The target was an ASCH domain-containing protein from unclassified Chloroflexota.

Target sequence: MAEAIVSPDGKLQITRHSIVYPTMGPKSVQGALKNLSTAPVSAEIVVEFYDEPGTPLGQSTGVFKDIAPGEIRLFDLWAERLPNMYEVESHKIISLRTIA

Starting antibody Fv, with heavy (HC) and light (LC) chains each numbered sequentially: VH: EVQLQQSGAELVRPGASVKLSCTASGFDLTYYYIHWVKQRPEQGLEWIGRILAYLGRTEYDPSFQGKATITADTSSNTAYLELSSLTSEDTAVYYCTREDFVEGPYLEYWGQGTSVTVSS VL: DIQMTQSPASLSASVGETVTITCRASGNIDNELAWYQQKQGKSPQLLVYNADDLADGVPSRFSGSGSGTQYSLKINSLQPEDFGSYYCQHYDDYLPWTFGGGTKLEVK

Backbone model:
Amino acid sequence: MAEAIVSPDGKLQITRHSIVYPTMGPKSVQGALKNLSTAPVSAEIVVEFYDEPGTPLGQSTGVFKDIAPGEIRLFDLWAERLPNMYEVESHKIISLRTIA
Amino acid sequence: EVQLQQSGAELVRPGASVKLSCTASGFDLTYYYIHWVKQRPEQGLEWIGRILAYLGRTEYDPSFQGKATITADTSSNTAYLELSSLTSEDTAVYYCTREDFVEGPYLEYWGQGTSVTVSS
Amino acid sequence: DIQMTQSPASLSASVGETVTITCRASGNIDNELAWYQQKQGKSPQLLVYNADDLADGVPSRFSGSGSGTQYSLKINSLQPEDFGSYYCQHYDDYLPWTFGGGTKLEVK
């Protein structure tokens, strides 16, 4: 269970996130994103993937438009387009921010 | 007020297909994983798979690949489970359920179940 | 695939007794485990999540414990409404998320 992350402006929270090994396809980071503010916001999440020794393998970005106040939205960010995507062993949320 | 209302019991012949429905109220199922679970008479629970409709993402237990197809219609707030090439092994109650999203993907809200009986 | 071995498969007990049901995972699941209760003719209901957290409205006589590959559900001072079936399920990183085989708890 990974710890919660709050955006620098305090408007967005990732309440949980974890790497998941699907039955088919690349590994992904799945989790829940909450709008903590009183107005609709849009969000960007950037995840970095690592191999077993901890070497960065690349990043995946998600954009989530018009999240209503208090709304929770599930996200699923794949490790696609990485040359060594099957070597993914860990992840980190490296950015959570509001966008226009 | 979160509810999942499932379609009625089905009596079907071997070799046929059946499509079960699960209609959500109190939330927009577009943005949630909806799972399907099988329970044969007097037996335990088997996870079939799940769908996240707004991403078009489905996942299946390998033993159900080729047997089960999970879809959703966001305009009607309804998820579906289609079972093909039915045999007596498919006689079961089928549940739809929604995972909780705050503290983990455990199954908090359950439909009432749909009984499928396959007989010649 | 991570397999869940649940024991016992059935258990007879009297009202007021304390019972324990166990699940063993074939690999470490890092406390990502839930317990469900299913009364006869009804849908399953969540009892415990994340190994030891009680779901809302679940009586405190239920408790979950364990870590790694070994997990338990304990029911203190059984009540008449506690008889039925119990299932564990993991939701660790590896899909599919499998259930244990179940425990049928019957009145003695």

Every structure and every shift in binding here came from computation, not measurement.

The first round paired HC Tyr54Phe with HC Phe101Trp, and binding was computed to be weaker. In CDR-H2, Tyr54 had hydrogen-bonded to the backbone of target Leu74, while Phe101 in CDR-H3 had rested on target Ile72 and Leu74. The variant could not be placed reliably, so the missing hydroxyl, the larger ring or both may have been responsible.

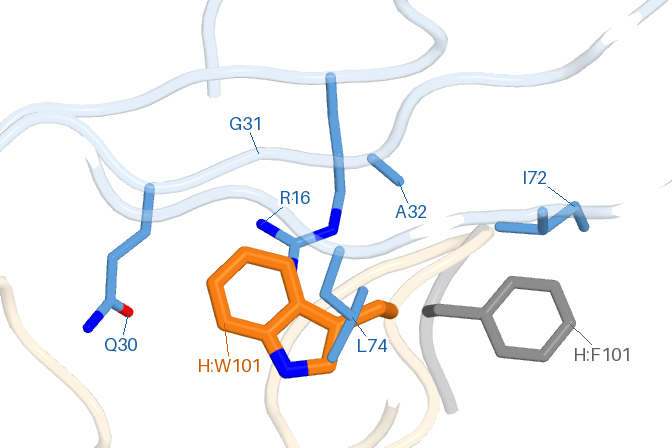
HC Phe101Trp, with the old side chain gray, the new one orange, and target residues including Ile72 and Leu74 blue. Each close-up shows one of several predicted models, with close polar atoms joined by dashes; the text counts only contacts that most of the models share.

Against the parent sequence, still the starting design, HC Tyr54Ile was predicted to make a poorer binder. No trustworthy pose emerged, but isoleucine has neither the reach nor the hydroxyl of tyrosine, so I suspected the loss of the bond to target Leu74.

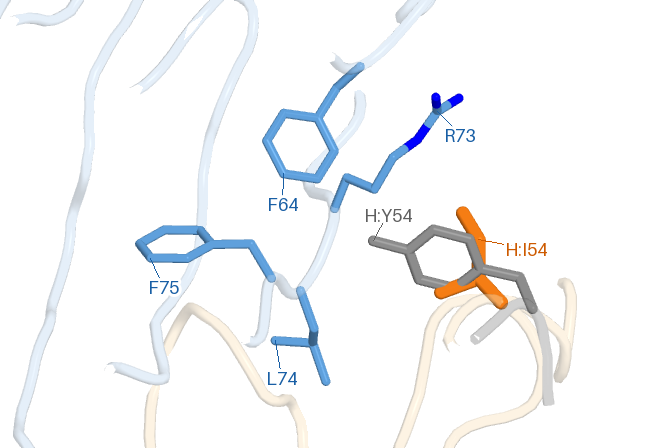
HC Tyr54Ile, laid onto the earlier pose beside target Phe64, Arg73, Leu74 and Phe75.

At first look, LC Asp93Asn seemed to help predicted binding, and it became the parent sequence. This CDR-L3 residue kept its packing and main-chain hydrogen bond with target Tyr21, and now also touched target Val20 and bonded to the backbone of Ile19. An amide can donate a hydrogen bond to a carbonyl where a carboxylate cannot, which plausibly explained the gain.

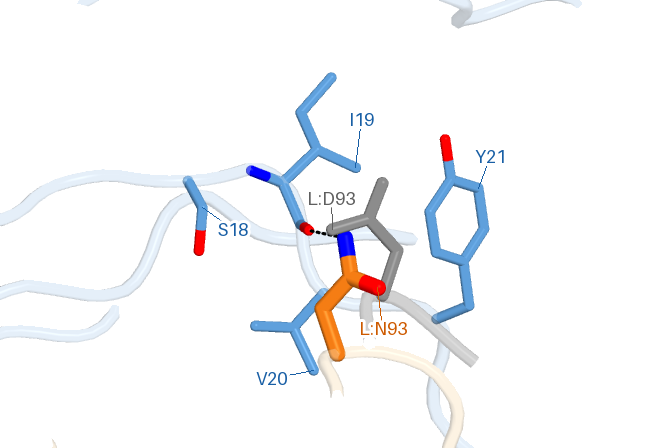
LC Asp93Asn beside target Ser18, Ile19, Val20 and Tyr21.

Modelled binding strength for LC Tyr94Phe seemed level with the parent sequence, and the swap was not kept. Either ring lay against target Tyr21, suggesting that the hydroxyl added little.

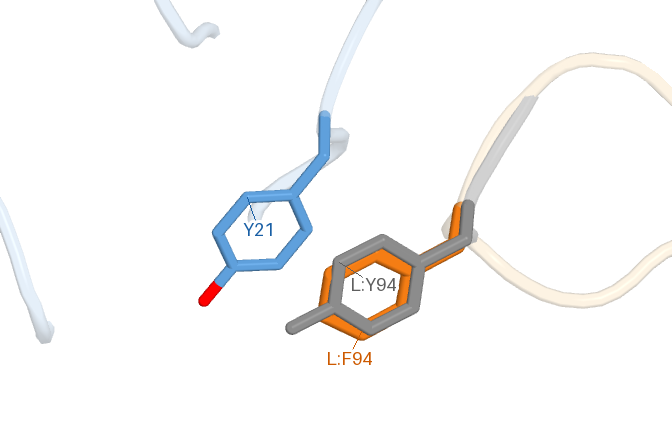
LC Tyr94Phe beside target Tyr21.

If I had to sum up the prediction for HC Arg57Gly, it would be much worse. This CDR-H2 arginine had formed a salt bridge with target Asp76 and leaned on Trp78. The variant had no dependable pose, though removing the whole side chain may have both uncovered that patch and loosened the loop.

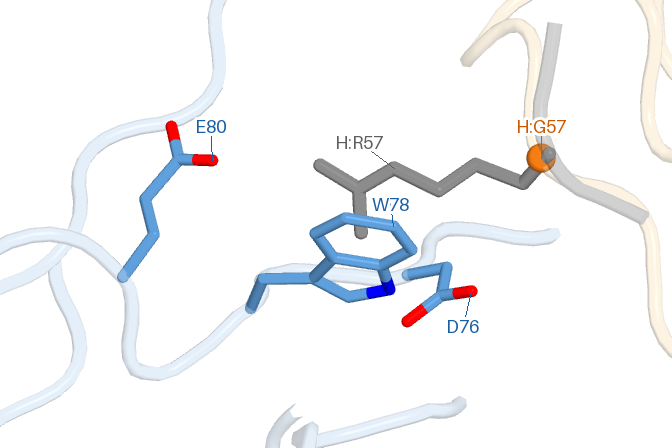
HC Arg57Gly, laid onto the earlier pose near target Asp76, Trp78 and Glu80.

Predicted affinity for HC Val102Asn stayed about the same, so valine remained. From CDR-H3 it had only grazed target Thr15, Arg16 and Ile72, and asparagine still brushed Thr15 and Ile72. HC Tyr33 lost its packing against target Leu74 at no evident cost.

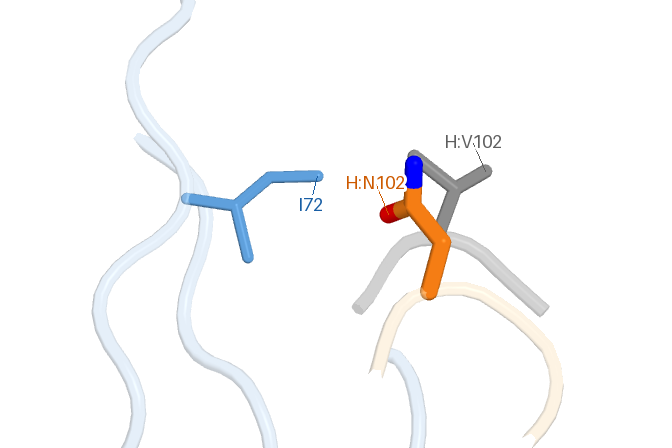
HC Val102Asn beside target Ile72.

For HC Arg57Leu, the computation gave essentially unaltered binding, and the parent sequence stood. Leucine sat against target Asp76, giving up the salt bridge and the Trp78 contact. Elsewhere, HC Tyr54 and Leu55 gained packing with target Leu74 and the HC Phe101 backbone bonded to target Arg16, while HC Tyr31 and Tyr33 lost contacts. Set beside glycine, this suggested that a substantial side chain mattered more here than a charge.

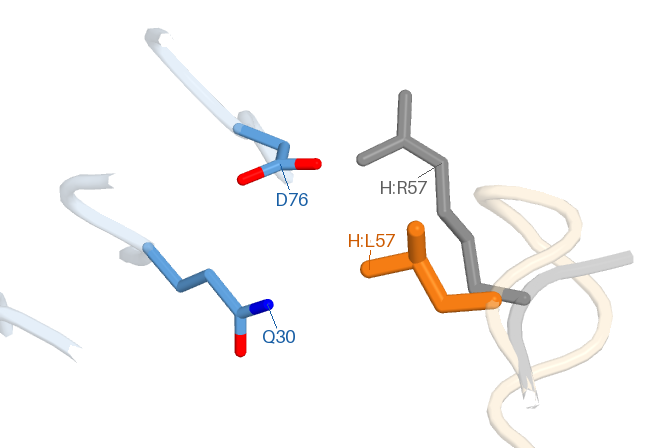
HC Arg57Leu near target Gln30 and Asp76, with the old binder laid onto the new pose.

Together, HC Phe101Leu and LC Pro96Tyr were predicted to leave a poorer binder than the parent sequence. The phenylalanine had covered target Ile72 and Leu74, and the proline had met target Thr23. Less hydrophobic cover or a reshaped CDR-L3 could have hurt, but with two swaps and an uncertain pose I could not choose between them.

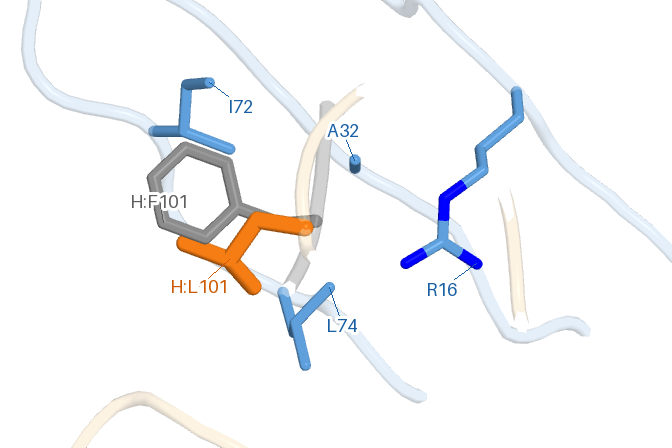
HC Phe101Leu among target Arg16, Ala32, Ile72 and Leu74.

On a quick reading, HC Leu55Ala with LC Asn93Tyr seemed to hurt predicted binding badly. Alanine shortened a side chain that had rested on target Asp76, and tyrosine replaced the amide bonded to target Ile19 with a bulky ring. Either was a plausible cause, and no convincing complex was found.

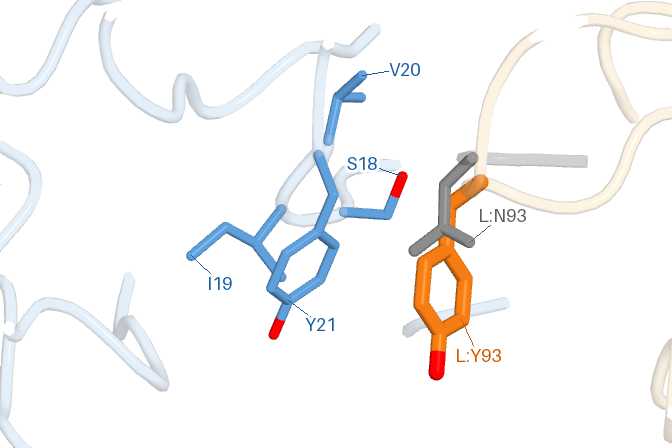
LC Asn93Tyr beside target Ser18, Ile19, Val20 and Tyr21.

Computed binding strength for HC Tyr31Lys with HC Leu55Asp seemed lower than for the parent sequence. In CDR-H1, Tyr31 had lain against target Arg73 and shared a main-chain hydrogen bond with Leu74. The new pose was unreliable, but each swap risked repulsion, putting lysine near target Arg73 and aspartate near target Asp76.

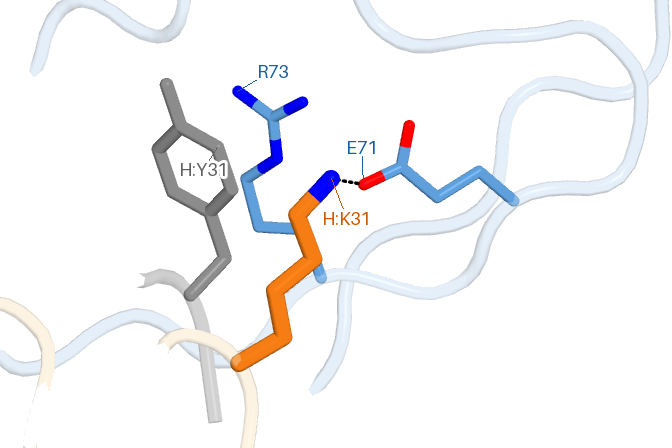
HC Tyr31Lys near target Glu71 and Arg73.

In a word, the prediction for HC Tyr32Arg was better, and the swap joined the parent sequence. Arginine preserved this CDR-H1 position's hydrogen bond to the backbone of target Ile72 and added packing against Leu74, while HC Leu52 picked up target Phe75. Its long aliphatic stem and polar tip may have suited a strand offering both hydrophobic side chains and exposed backbone.

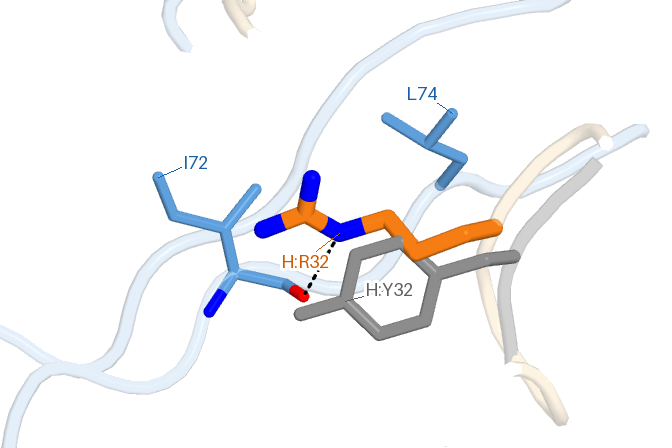
HC Tyr32Arg beside target Ile72 and Leu74.

Predicted affinity for HC Tyr31Met with LC Leu95Val fell sharply. The tyrosine had contacted target Arg73 and Leu74, and the leucine had paired its backbone with target Tyr21 while touching Pro22. A shorter, beta-branched valine might have fitted poorly there, but the complex could not be modelled with confidence and neither swap was tested alone.

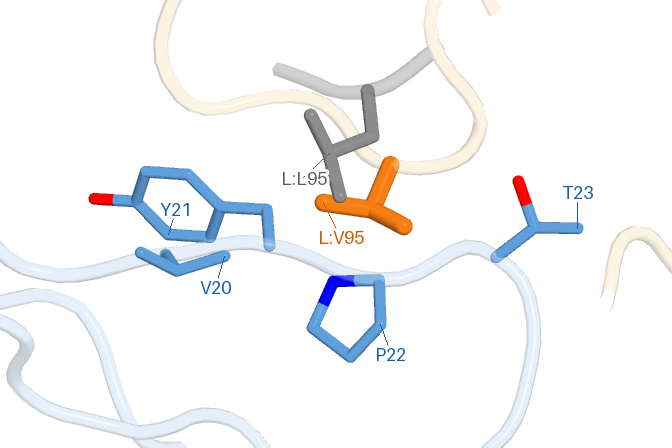
LC Leu95Val beside target Val20, Tyr21, Pro22 and Thr23.

The next round combined HC Tyr31Leu with LC Tyr94Arg and gave tighter computed binding, so both were carried forward. Leucine still met target Arg73, though without the main-chain bond to Leu74, and arginine still lay on target Tyr21, where a cation could favor the aromatic face. HC Tyr54 gained packing with target Arg73 and a bond to the Leu74 backbone. HC Leu55 took over target Phe75 from HC Leu52, and HC Arg32 came off target Leu74. The benefit may have lain partly in this resettling of CDR-H2.

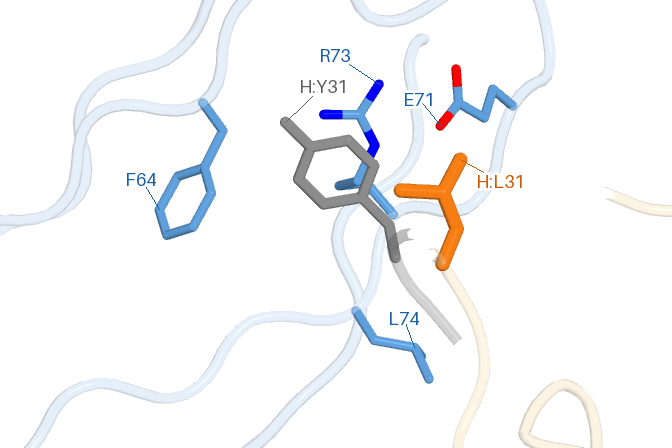
HC Tyr31Leu among target Phe64, Glu71, Arg73 and Leu74.

Against that parent sequence, HC Asp100Asn with LC Asp92Asn was predicted to make a better binder, and both swaps were kept. Neither aspartate, in CDR-H3 and CDR-L3 respectively, had held a steady target contact, and afterwards only HC Asn100 grazed target Arg16. Next door, HC Phe101 traded packing with target Arg16, Gly31 and Ala32 for a backbone hydrogen bond to Arg16 and contact with Ile72. Direct contacts did not explain the gain, so removing negative charge may have acted indirectly.

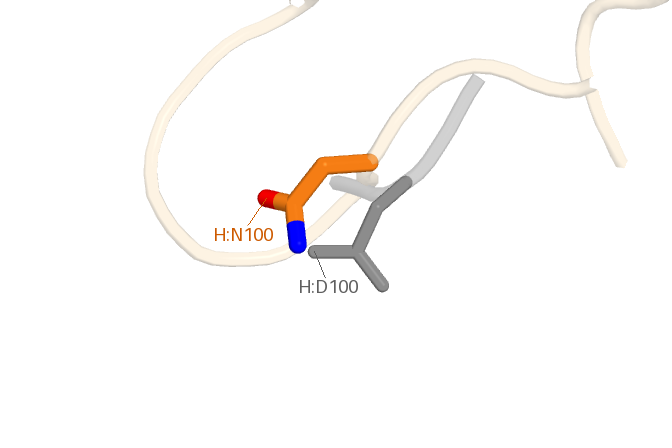
HC Asp100Asn, with no target residue close enough to be drawn.

At a glance, the reversal HC Leu31Tyr seemed to hurt predicted binding, so leucine stayed. Tyrosine hydrogen-bonded to target Arg73 and restored the main-chain bond with Leu74, and HC Leu52 regained target Phe75. However, HC Tyr54, Leu55 and Arg57 lost their packing against target Arg73, Phe75 and Asp76, respectively. This isolated a benefit of leucine in this background, perhaps because it let CDR-H2 sit more snugly.

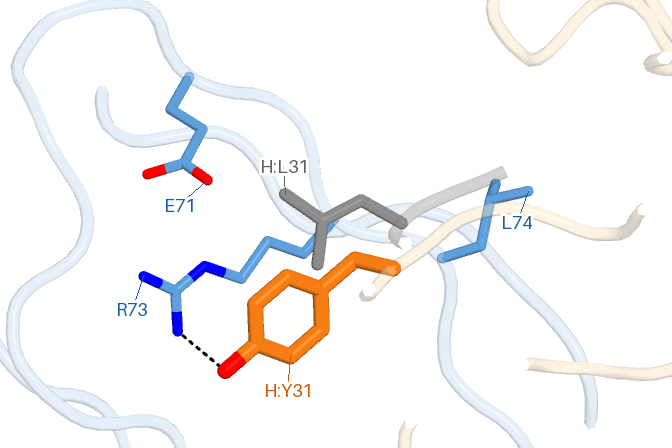
HC Leu31Tyr beside target Glu71, Arg73 and Leu74.

Expected binding strength for HC Arg50Lys seemed level with the parent sequence, which was retained. The CDR-H2 arginine had hydrogen-bonded to target Gln30, which the shorter lysine hardly reached, and HC Phe101 lost its bond to target Arg16. In possible compensation, HC Glu59 gained packing with target Pro22 and hydrogen bonds to Thr23.

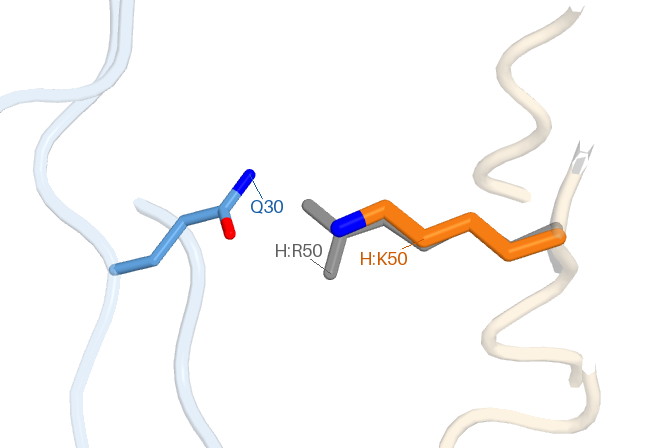
HC Arg50Lys beside target Gln30.

My one word for the predicted effect of HC Leu31Tyr with HC Arg50Lys would be neutral, and neither was adopted. Tyrosine again bonded to target Arg73 and Leu74 as HC Tyr54 and Leu55 lost packing. This time lysine held the bond to target Gln30, and HC Tyr33 gained contact with target Gln30 and a bond to Asp76. Those additions may have offset the cost that tyrosine carried alone.

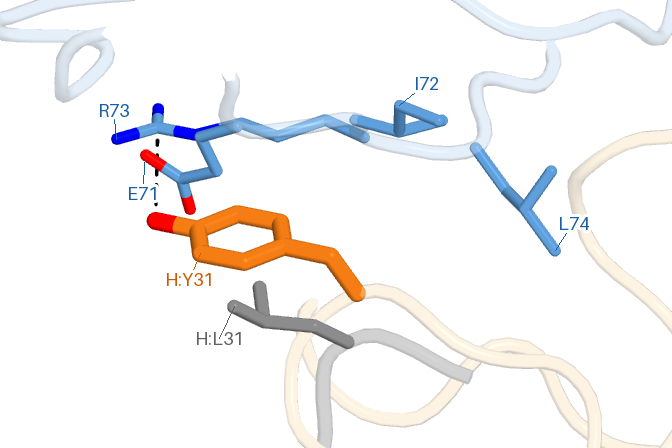
HC Leu31Tyr among target Glu71, Ile72, Arg73 and Leu74.

The best design came from the fourteenth round and carried HC Tyr31Leu, Tyr32Arg and Asp100Asn with LC Asp92Asn, Asp93Asn and Tyr94Arg. It was predicted to bind far better than the start, with a confidently modelled interface.

Final sequence: VH: EVQLQQSGAELVRPGASVKLSCTASGFDLTLRYIHWVKQRPEQGLEWIGRILAYLGRTEYDPSFQGKATITADTSSNTAYLELSSLTSEDTAVYYCTRENFVEGPYLEYWGQGTSVTVSS VL: DIQMTQSPASLSASVGETVTITCRASGNIDNELAWYQQKQGKSPQLLVYNADDLADGVPSRFSGSGSGTQYSLKINSLQPEDFGSYYCQHYNNRLPWTFGGGTKLEVK

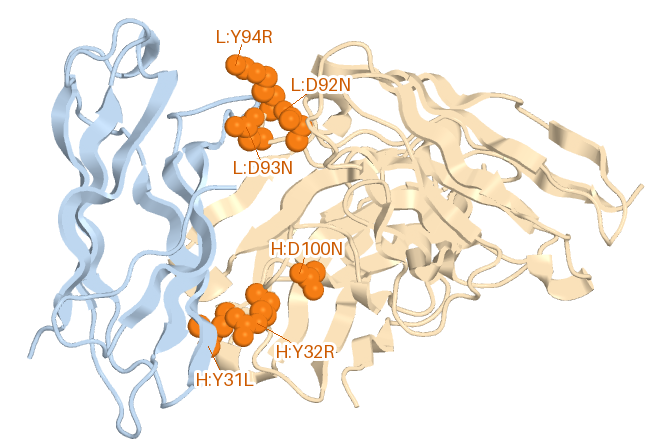
The whole final complex, with the target pale blue, the binder pale orange, and side chains that differ from the start as orange spheres.

Overall, the predictions favored a binder that gripped two stretches of the target through both packing and backbone hydrogen bonds. Along target Ile72 to Trp78, they favored leucine at HC 31 against Arg73, arginine at HC 32 and tyrosine at HC 54 to reach the backbone, and hydrophobic cover from HC Tyr33, Leu52, Leu55 and Phe101. HC 57 needed some bulk, with arginine or leucine serving. Along target Ile19 to Thr23, they favored an amide at LC 93 and a side chain able to lie on Tyr21 at LC 94, with LC Leu95 and Pro96 left in place. Neutral amides at HC 100 and LC 92 were preferred as a pair.

The predictions argued against glycine at HC 57 and isoleucine at HC 54. Less firmly, since those swaps came in pairs, they also disfavored like charges beside target Arg73 and Asp76, resizing HC Phe101, trimming HC Leu55 or LC Leu95, and bulky rings at LC 93 or 96.